Engineer: A glutamate stands out on our target, a winged helix-turn-helix domain-containing protein from Betaproteobacteria. It sits in a strand, facing CDR-H2 of the starting antibody Fv.

The target sequence is MNRDAQLAAIMKAIPGNESVAQRARLVTALQKLGPITTLEARRHLDVLMPAARIHELRHGQGMNILTHRLLRETEAGNLHSVGVYALHPGKWRGA

The starting Fv is VH: QVQLLESGGKLVKPGGSLRLSCAASGFNFGDYAMIWIRQAPGKGLEWISYIFARRGTTIYADSLMGRFTISRDNAKNSLYLQMNSLRTEDTAVYYCARKKQGDSISSSSEFFIYHWGQGTLVTVSS VL: DIVMTQSPLSLPVTPGEPASISCRSSQSPPDSDVGPPIEWYLQKPGQSPQLLIYLISIRFSGVPDRFSGSGSGTDFTLKISRVEAEDAGVYYCMQQDLRGLTFGGGTKVEIK

Structure prediction before any mutation:
């Protein structure tokens, strides 16, 4: 199953617009698929404000989710970094 | 199955030019960024260049000083490295490589290298 | 350019004992409190490099849990808690940023 199909399956299994549903989709994706870009969170997991949901997971649930920056080509052919959320071992240190 | 096969490595004199090719199969070549990496005999890995899939944006290691040009021909499933003004320190095995994930808008942007060719030896000597 | 400095260059290890490899970046990228994304590769003789760790501390699928990565800022470490004979080879760190990729110089791990 390709990555787009895996993300779509998460959205189908955990629908809804509530913060609790959005957080559940993010946690499922981070645990099953590994690192998730901010673009994937918005486009495929229907999480418009991923940073807010990640903040809640860090501080409310102690999840050690780090934000990395990875190189990505834009549609215009320019390069910039994109935020990537990844679940790491341990607890969130800033909690 | 993903296969990457480099070719074109040979003995070249300093100041010469050489074009390496990498034939790709077993995947949709146009969806993947491609990478050239070299390893001088008995030495470490050195990244040379990266070409993105979508718009074909290129980046190069600064140490090459504009002597090398990466290009791709998606219709031929081929990656190229044009090497000019060759020096003895360019002697190395040259690998083409592909990251594990494609460059699609919906894919992970993980930038780790998973698939490597077998390499082609370039020797620059008088 | 960013320089990645690995130490030691050579690391003889008795089987069953720990090993620790250091990697230092000459810069930390802006807008990152965690530092650059660091990957660790093992290259065994005659083989292509194989991925061990990505994003500083995430083990790639199938990599034994005796391997762990850590660090932040400009200082990063790969640890092997109990070295096995199959762990021999040359270890490379690598980082990426907007200018591209940079490998460390490598650390040769030898089993005594």

Analyst: That is Glu73. Binder residues carry HC or LC for heavy or light chain, target residues have no prefix, and numbering is sequential along each chain. All structures and binding changes here are computed predictions, not laboratory measurements.

Engineer: What does HC p.Ile59Thr + LC p.Leu55Gly do?

Analyst: It comes out behind the start in the prediction. In CDR-L2, LC Leu55 rests against Pro35 and His68; glycine gives up that packing for a backbone hydrogen bond to His88, probably a poor trade. HC position 59 only grazes the target either way.

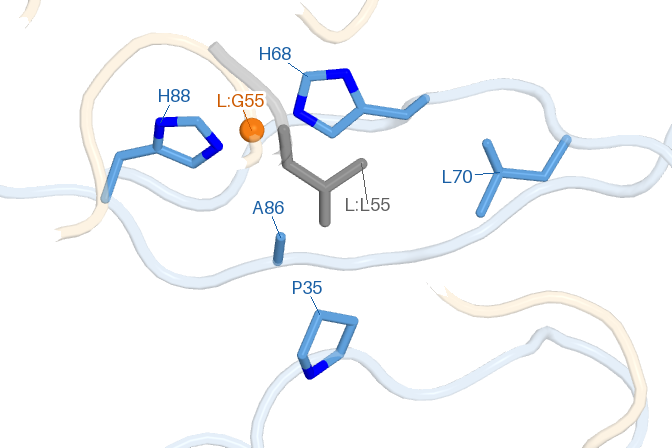
LC p.Leu55Gly near Pro35, His68 and His88, with the old side chain gray, the new residue orange and the target blue. Here and below, any dashes link polar atoms that lie close in one sampled model; some don't hold up in repeat predictions, and the text doesn't count them.

Engineer: And HC p.Asp103Thr + HC p.Ser104Pro + LC p.Ile58Val?

Analyst: Predicted affinity is about level with the start. Both new CDR-H3 residues reach Asp4, and LC position 58 shifts from His88 to Pro35. HC Arg55 loses packing against Glu73 and Glu75, perhaps cancelling any gain.

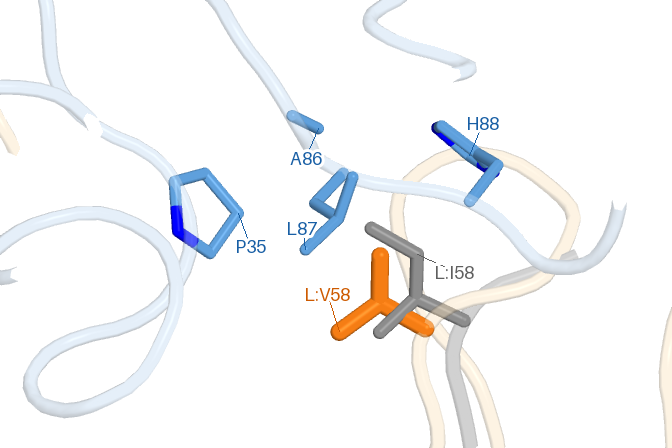
LC p.Ile58Val with Pro35, Ala86 and His88.

Engineer: What about HC p.Ser104Ala + HC p.Ser108Asp, both in CDR-H3?

Analyst: The prediction hardly moves. Backbone hydrogen bonds to Arg72 and Glu40 give way to alanine against Arg3 and an aspartate salt bridge with Arg72, apparently an even exchange.

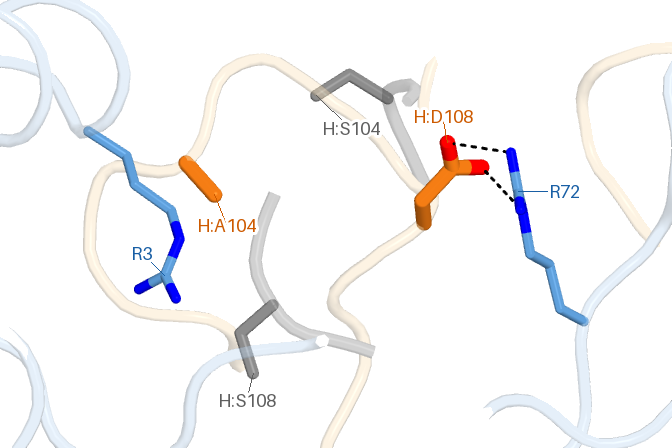
HC p.Ser108Asp + HC p.Ser104Ala with Arg3 and Arg72, the old binder overlaid on the new pose.

Engineer: In the same loop, HC p.Ile105Leu + HC p.Ser107Thr + HC p.Ser109Gln?

Analyst: It is a comparable predicted binder. Leucine repeats isoleucine's contacts with Arg72 and Glu75. Threonine settles against Arg3 and Glu40, and glutamine reaches Arg3, without evident benefit.

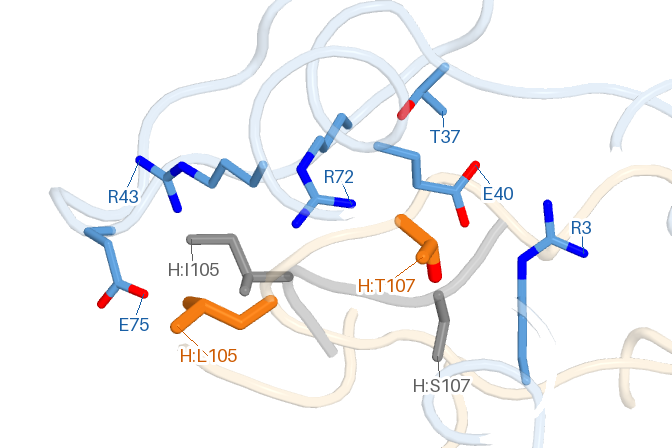
HC p.Ser107Thr + HC p.Ile105Leu with Arg3, Glu40, Arg72 and Glu75.

Engineer: How does HC p.Gly56Asp + HC p.Thr57Arg + LC p.Val34Thr fare?

Analyst: The modelled interaction gets weaker. Both CDR-H2 positions lose their hydrogen bonds to Glu73. An acid near that glutamate, or a long arginine replacing compact threonine, may unseat the loop. In CDR-L1, LC Thr34 keeps Leu66 and adds His68.

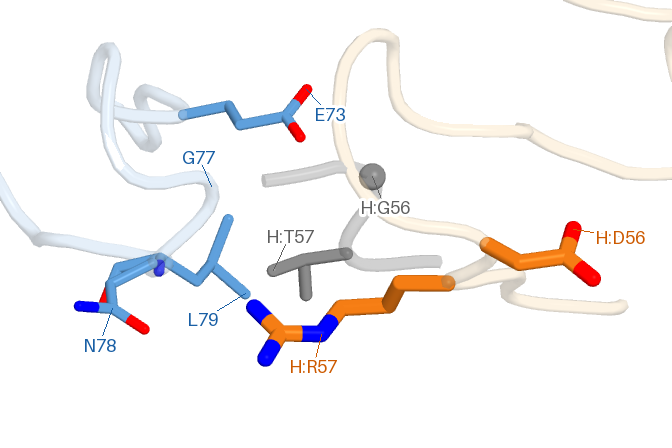
HC p.Thr57Arg + HC p.Gly56Asp with Glu73, Gly77 and Leu79.

Engineer: And HC p.Thr57Lys + LC p.Ile56Trp + LC p.Gln96Val?

Analyst: Predicted affinity is lower. Despite its complementary charge, lysine loses threonine's hydrogen bonds to Glu73 and Gly77, retaining only Leu79. In CDR-L3, valine lets go of Leu70. Tryptophan's new packing against His68 and His88 seems insufficient compensation.

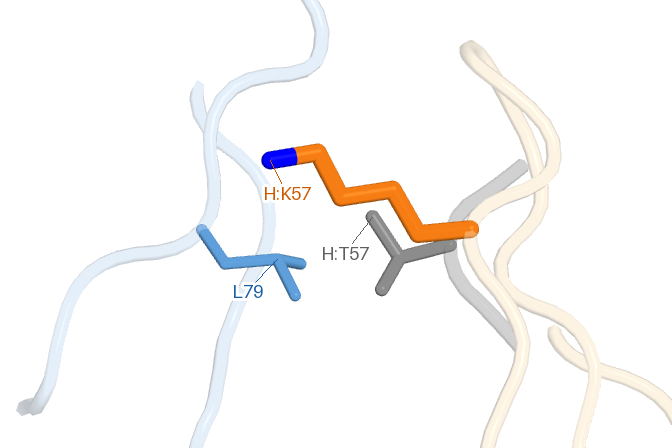
HC p.Thr57Lys with Leu79, the old binder overlaid on the new pose.

Engineer: What happens with HC p.Ser108Val + HC p.Glu110Ser + LC p.Gly35Ser?

Analyst: Predicted affinity increases, and this variant replaces the start as the running best. HC Val108 trades a hydrogen bond to Glu40 for packing against Leu70 and Arg72. Where glycine had no stable contact, LC Ser35 pairs backbone to backbone with Thr67 and also bonds to His68. Nonpolar cover and backbone pairing both suit an exposed strand, so either could be responsible. HC position 110 stays peripheral.

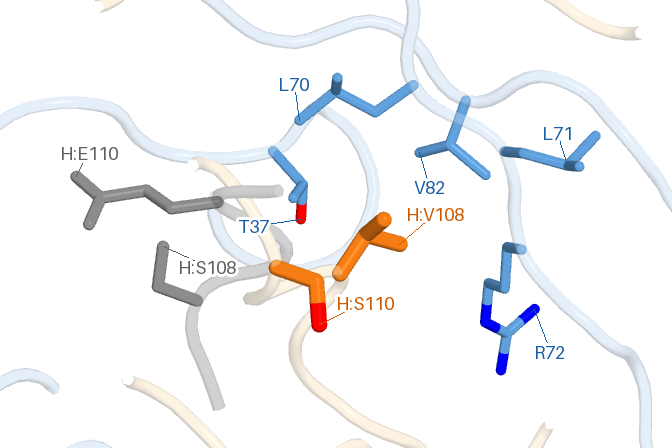
HC p.Ser108Val + HC p.Glu110Ser with Leu70 and Arg72, the old binder overlaid on the new pose.

Engineer: From there, HC p.Thr57Ser + HC p.Ser107Arg + LC p.Ser35Leu?

Analyst: That is a poorer predicted binder, and the contacts don't clearly say why. HC Ser57 and LC Leu35 preserve their predecessors' interactions. Arginine swaps a hydrogen bond to Glu40 for a salt bridge with Asp4, though lying against the positive Arg3 may be unfavorable.

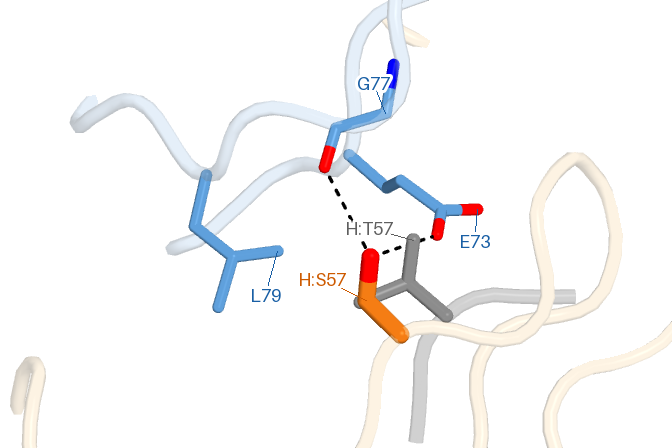
HC p.Thr57Ser with Glu73, Gly77 and Leu79.

Engineer: What about HC p.Gly56Ser + HC p.Thr57Arg + LC p.Leu55Asp?

Analyst: Predicted affinity decreases sharply. CDR-H2 keeps its backbone bonds to Glu73 but loses threonine's side-chain bond. LC Asp55 hydrogen-bonds to His68 and His88 yet leaves Pro35, and burying a charge where leucine sat is plausibly costly.

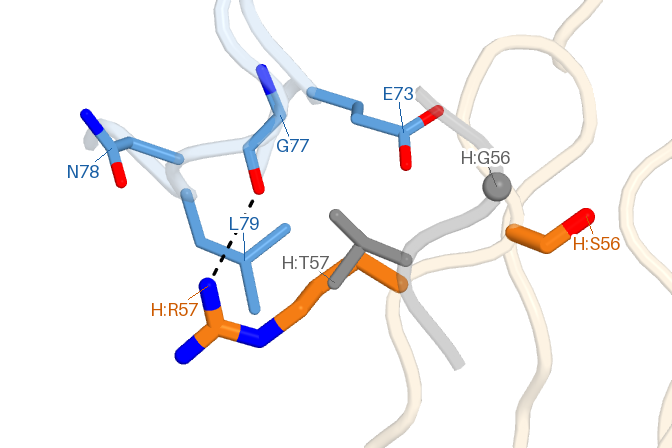
HC p.Thr57Arg + HC p.Gly56Ser with Glu73, Gly77 and Leu79.

Engineer: And LC p.Ser35Ile + LC p.Leu55Thr + LC p.Gln96Tyr?

Analyst: It comes out far behind in the prediction. Isoleucine keeps the backbone pairing and tyrosine still meets Leu70, but the shorter threonine loses Pro35. LC Pro37 and LC Ile56 also leave Leu70 and His68, respectively, suggesting a looser light-chain fit.

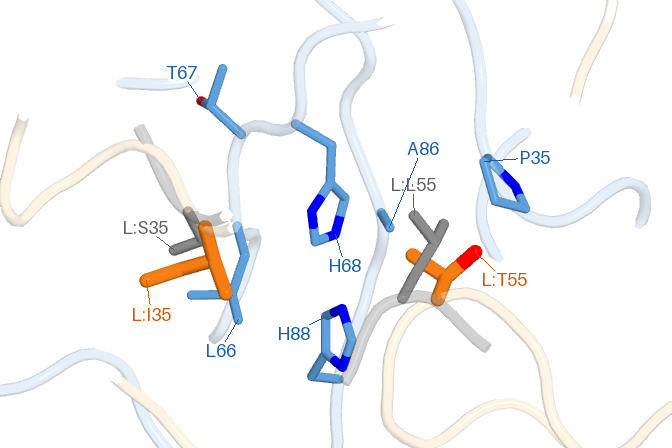
LC p.Ser35Ile + LC p.Leu55Thr with Pro35, Leu66, Thr67 and His68.

Engineer: How about HC p.Arg55Lys + HC p.Ser110Ile + LC p.Leu98Val?

Analyst: Predicted affinity is essentially unchanged. Lysine preserves the backbone bond to Glu73. Isoleucine gains Pro35, possibly offsetting the smaller valine's retreat from Leu71 and Ser81.

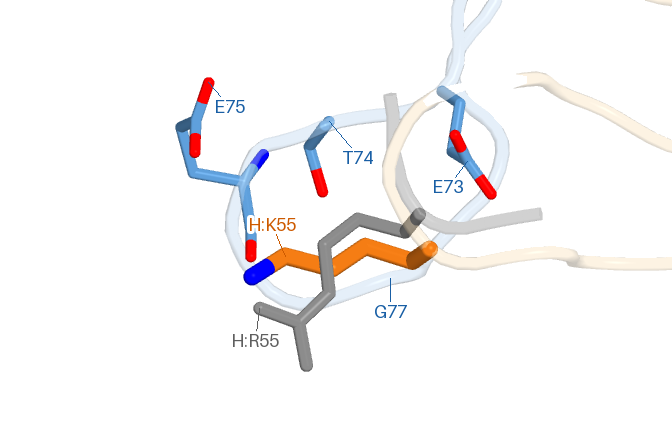
HC p.Arg55Lys with Glu73, Glu75 and Gly77.

Engineer: What does LC p.Leu55His + LC p.Leu98Thr give?

Analyst: A weaker modelled interaction. Histidine keeps leucine's partners and adds Ala86 and His88, but threonine loses Ser81, and HC Phe111 comes off Pro35 and Val84. Both substitutions make a leucine site more polar, which may suit these surfaces less.

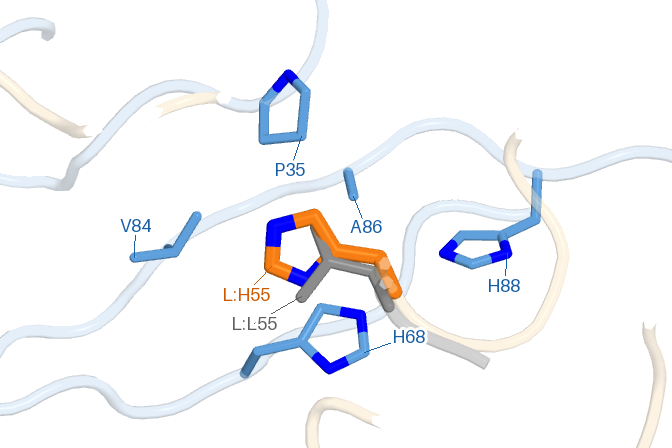
LC p.Leu55His with Pro35, His68, Ala86 and His88.

Engineer: And HC p.Ile105Asp + HC p.Ser107Asp + LC p.Pro37Val?

Analyst: This variant comes out ahead in the prediction and becomes the running best. HC position 107, previously hydrogen-bonded to Glu40, now forms a salt bridge with Arg3, although Glu40's like charge is close. HC Asp105 keeps the backbone bond to Arg72 but leaves Glu75, and LC Val37 covers Leu70 as proline did. The salt bridge may help, but its effect isn't isolated.

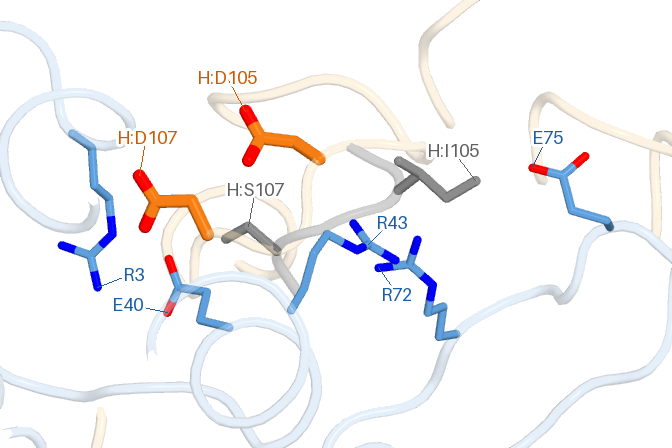
HC p.Ser107Asp + HC p.Ile105Asp with Arg3, Glu40, Arg72 and Glu75.

Engineer: What about HC p.Phe52Asn + HC p.Ser104Tyr?

Analyst: It roughly ties the running best in the prediction. Asparagine loses phenylalanine's contact with Leu71, which HC Tyr50 picks up, and bonds to Gly77 while HC Thr57 loses its side-chain hydrogen bonds. HC Tyr104 leaves Arg72 for Leu39 and Arg43. These shifts seem to balance.

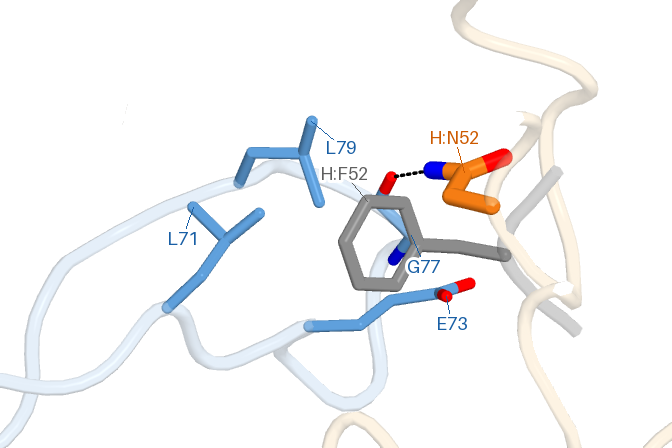
HC p.Phe52Asn with Leu71, Glu73, Gly77 and Leu79.

Engineer: And HC p.Asp107Asn + HC p.Phe111Leu + LC p.Leu55Tyr?

Analyst: Predicted affinity holds steady. The Arg3 salt bridge disappears, as does phenylalanine's packing along Leu70, Leu71 and Arg72. Tyrosine keeps Pro35 and His68 while adding Val84 and His88. Either it compensates, or those losses matter little.

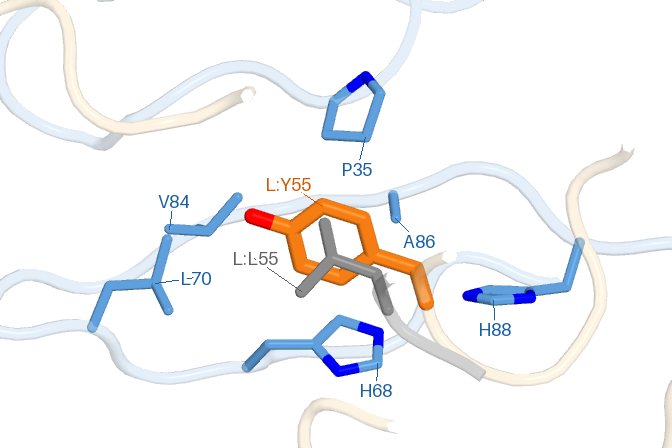
LC p.Leu55Tyr with Pro35, His68, Val84 and His88.

Engineer: How does HC p.Ser106Thr + LC p.Ile58Phe fare?

Analyst: It is a better predicted binder, so both substitutions join the running best. Isoleucine lay against Pro35 alone, whereas phenylalanine spans Pro35, Ala86 and His88. Threonine gives up serine's contacts with Thr37 and Leu39 and merely brushes Glu40. The ring's broader coverage is a plausible explanation, though the two effects can't be separated.

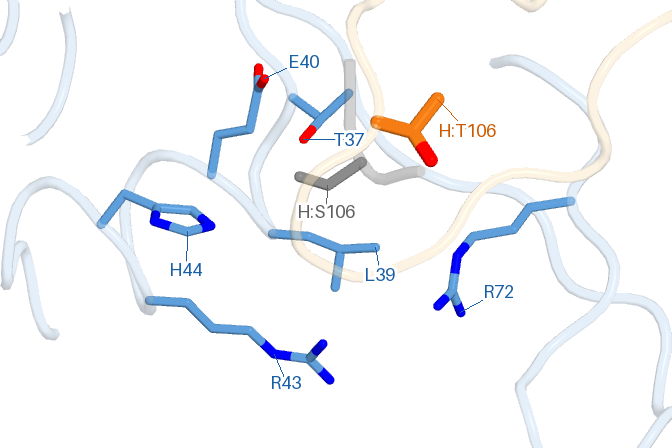
HC p.Ser106Thr with Thr37, Leu39 and Glu40.

Engineer: What about HC p.Asp103Tyr + LC p.Ser32Pro?

Analyst: The modelled interaction is about as strong as before. Tyrosine adds a bond to Arg72 that aspartate lacked, but through the backbone, so the ring probably offers little. LC position 32 remains out of steady contact.

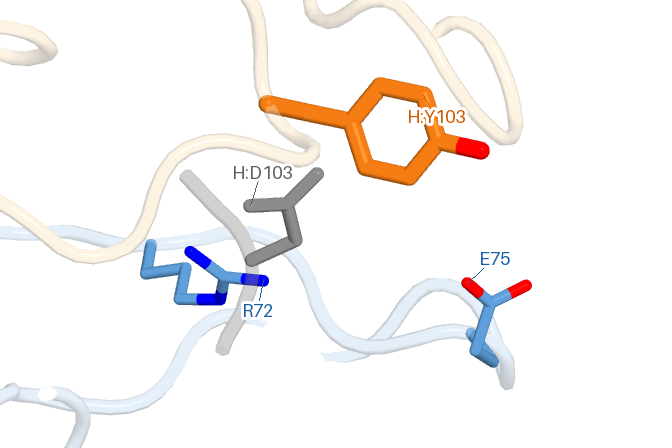
HC p.Asp103Tyr with Arg72 and Glu75, the old binder overlaid on the new pose.

Engineer: And HC p.Phe111Met + LC p.Phe60Tyr?

Analyst: Predicted affinity stays similar. Methionine keeps Leu70 and exchanges Arg72 and Val82 for Pro35 and Val84, apparently an adequate hydrophobic replacement. HC Asp107 loses its salt bridge as HC Asp105 gains one with Arg43. Neither residue at LC position 60 engages the target.

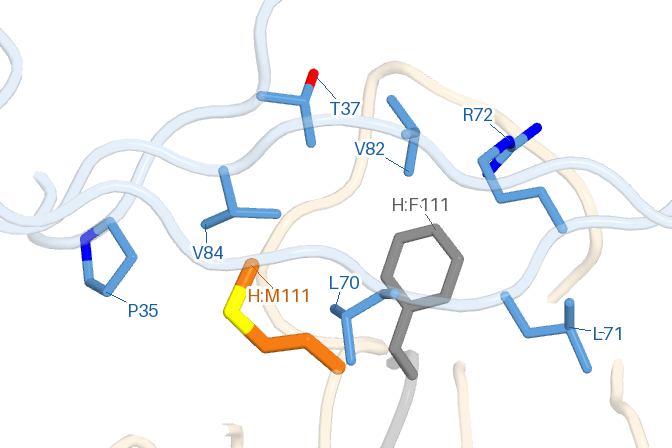
HC p.Phe111Met with Pro35, Leu70, Arg72 and Val84.

Engineer: Which design is best overall?

Analyst: The one carrying HC p.Ile105Asp + HC p.Ser106Thr + HC p.Ser107Asp + HC p.Ser108Val + HC p.Glu110Ser + LC p.Gly35Ser + LC p.Pro37Val + LC p.Ile58Phe. Its predicted affinity is far higher than the start's, and its interface is modelled with confidence.

Its sequence is VH: QVQLLESGGKLVKPGGSLRLSCAASGFNFGDYAMIWIRQAPGKGLEWISYIFARRGTTIYADSLMGRFTISRDNAKNSLYLQMNSLRTEDTAVYYCARKKQGDSDTDVSSFFIYHWGQGTLVTVSS VL: DIVMTQSPLSLPVTPGEPASISCRSSQSPPDSDVSPVIEWYLQKPGQSPQLLIYLISFRFSGVPDRFSGSGSGTDFTLKISRVEAEDAGVYYCMQQDLRGLTFGGGTKVEIK

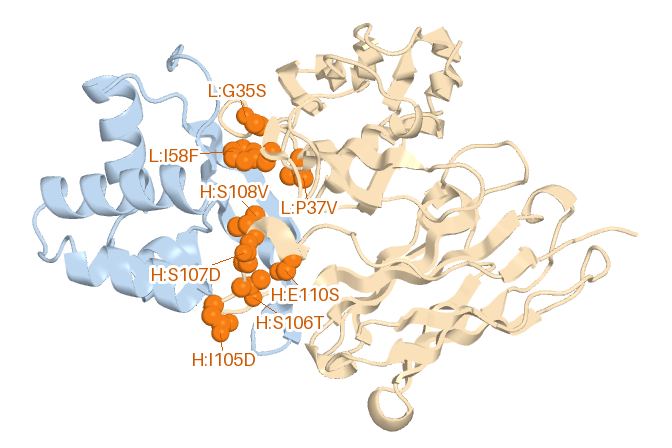
The whole final complex, with the target pale blue, the binder pale orange and side chains that differ from the start as orange spheres.

Engineer: So what does this target want from a binder?

Analyst: The predictions favor backbone hydrogen bonds to its strands, surrounded by nonpolar packing. HC Arg54 and HC Arg55 bond to Glu73, and LC Ser35 to Thr67 and His68. Hydrophobic or aromatic side chains at LC positions 55 and 58 and HC position 108 surround Pro35. HC Phe111 and LC Val37 cover Leu70, while HC Phe52 and LC Leu98 cover Leu71. HC Asp107 pairs with Arg3, although that bridge appears replaceable.

They also favor keeping threonine at HC position 57, serine at LC position 35, and leucine or perhaps tyrosine at LC position 55. They disfavor arginine, lysine or serine at the first, bulky aliphatic residues at the second, and glycine, aspartate, threonine or histidine at the third. Because the substitutions come in groups, each preference remains an inference.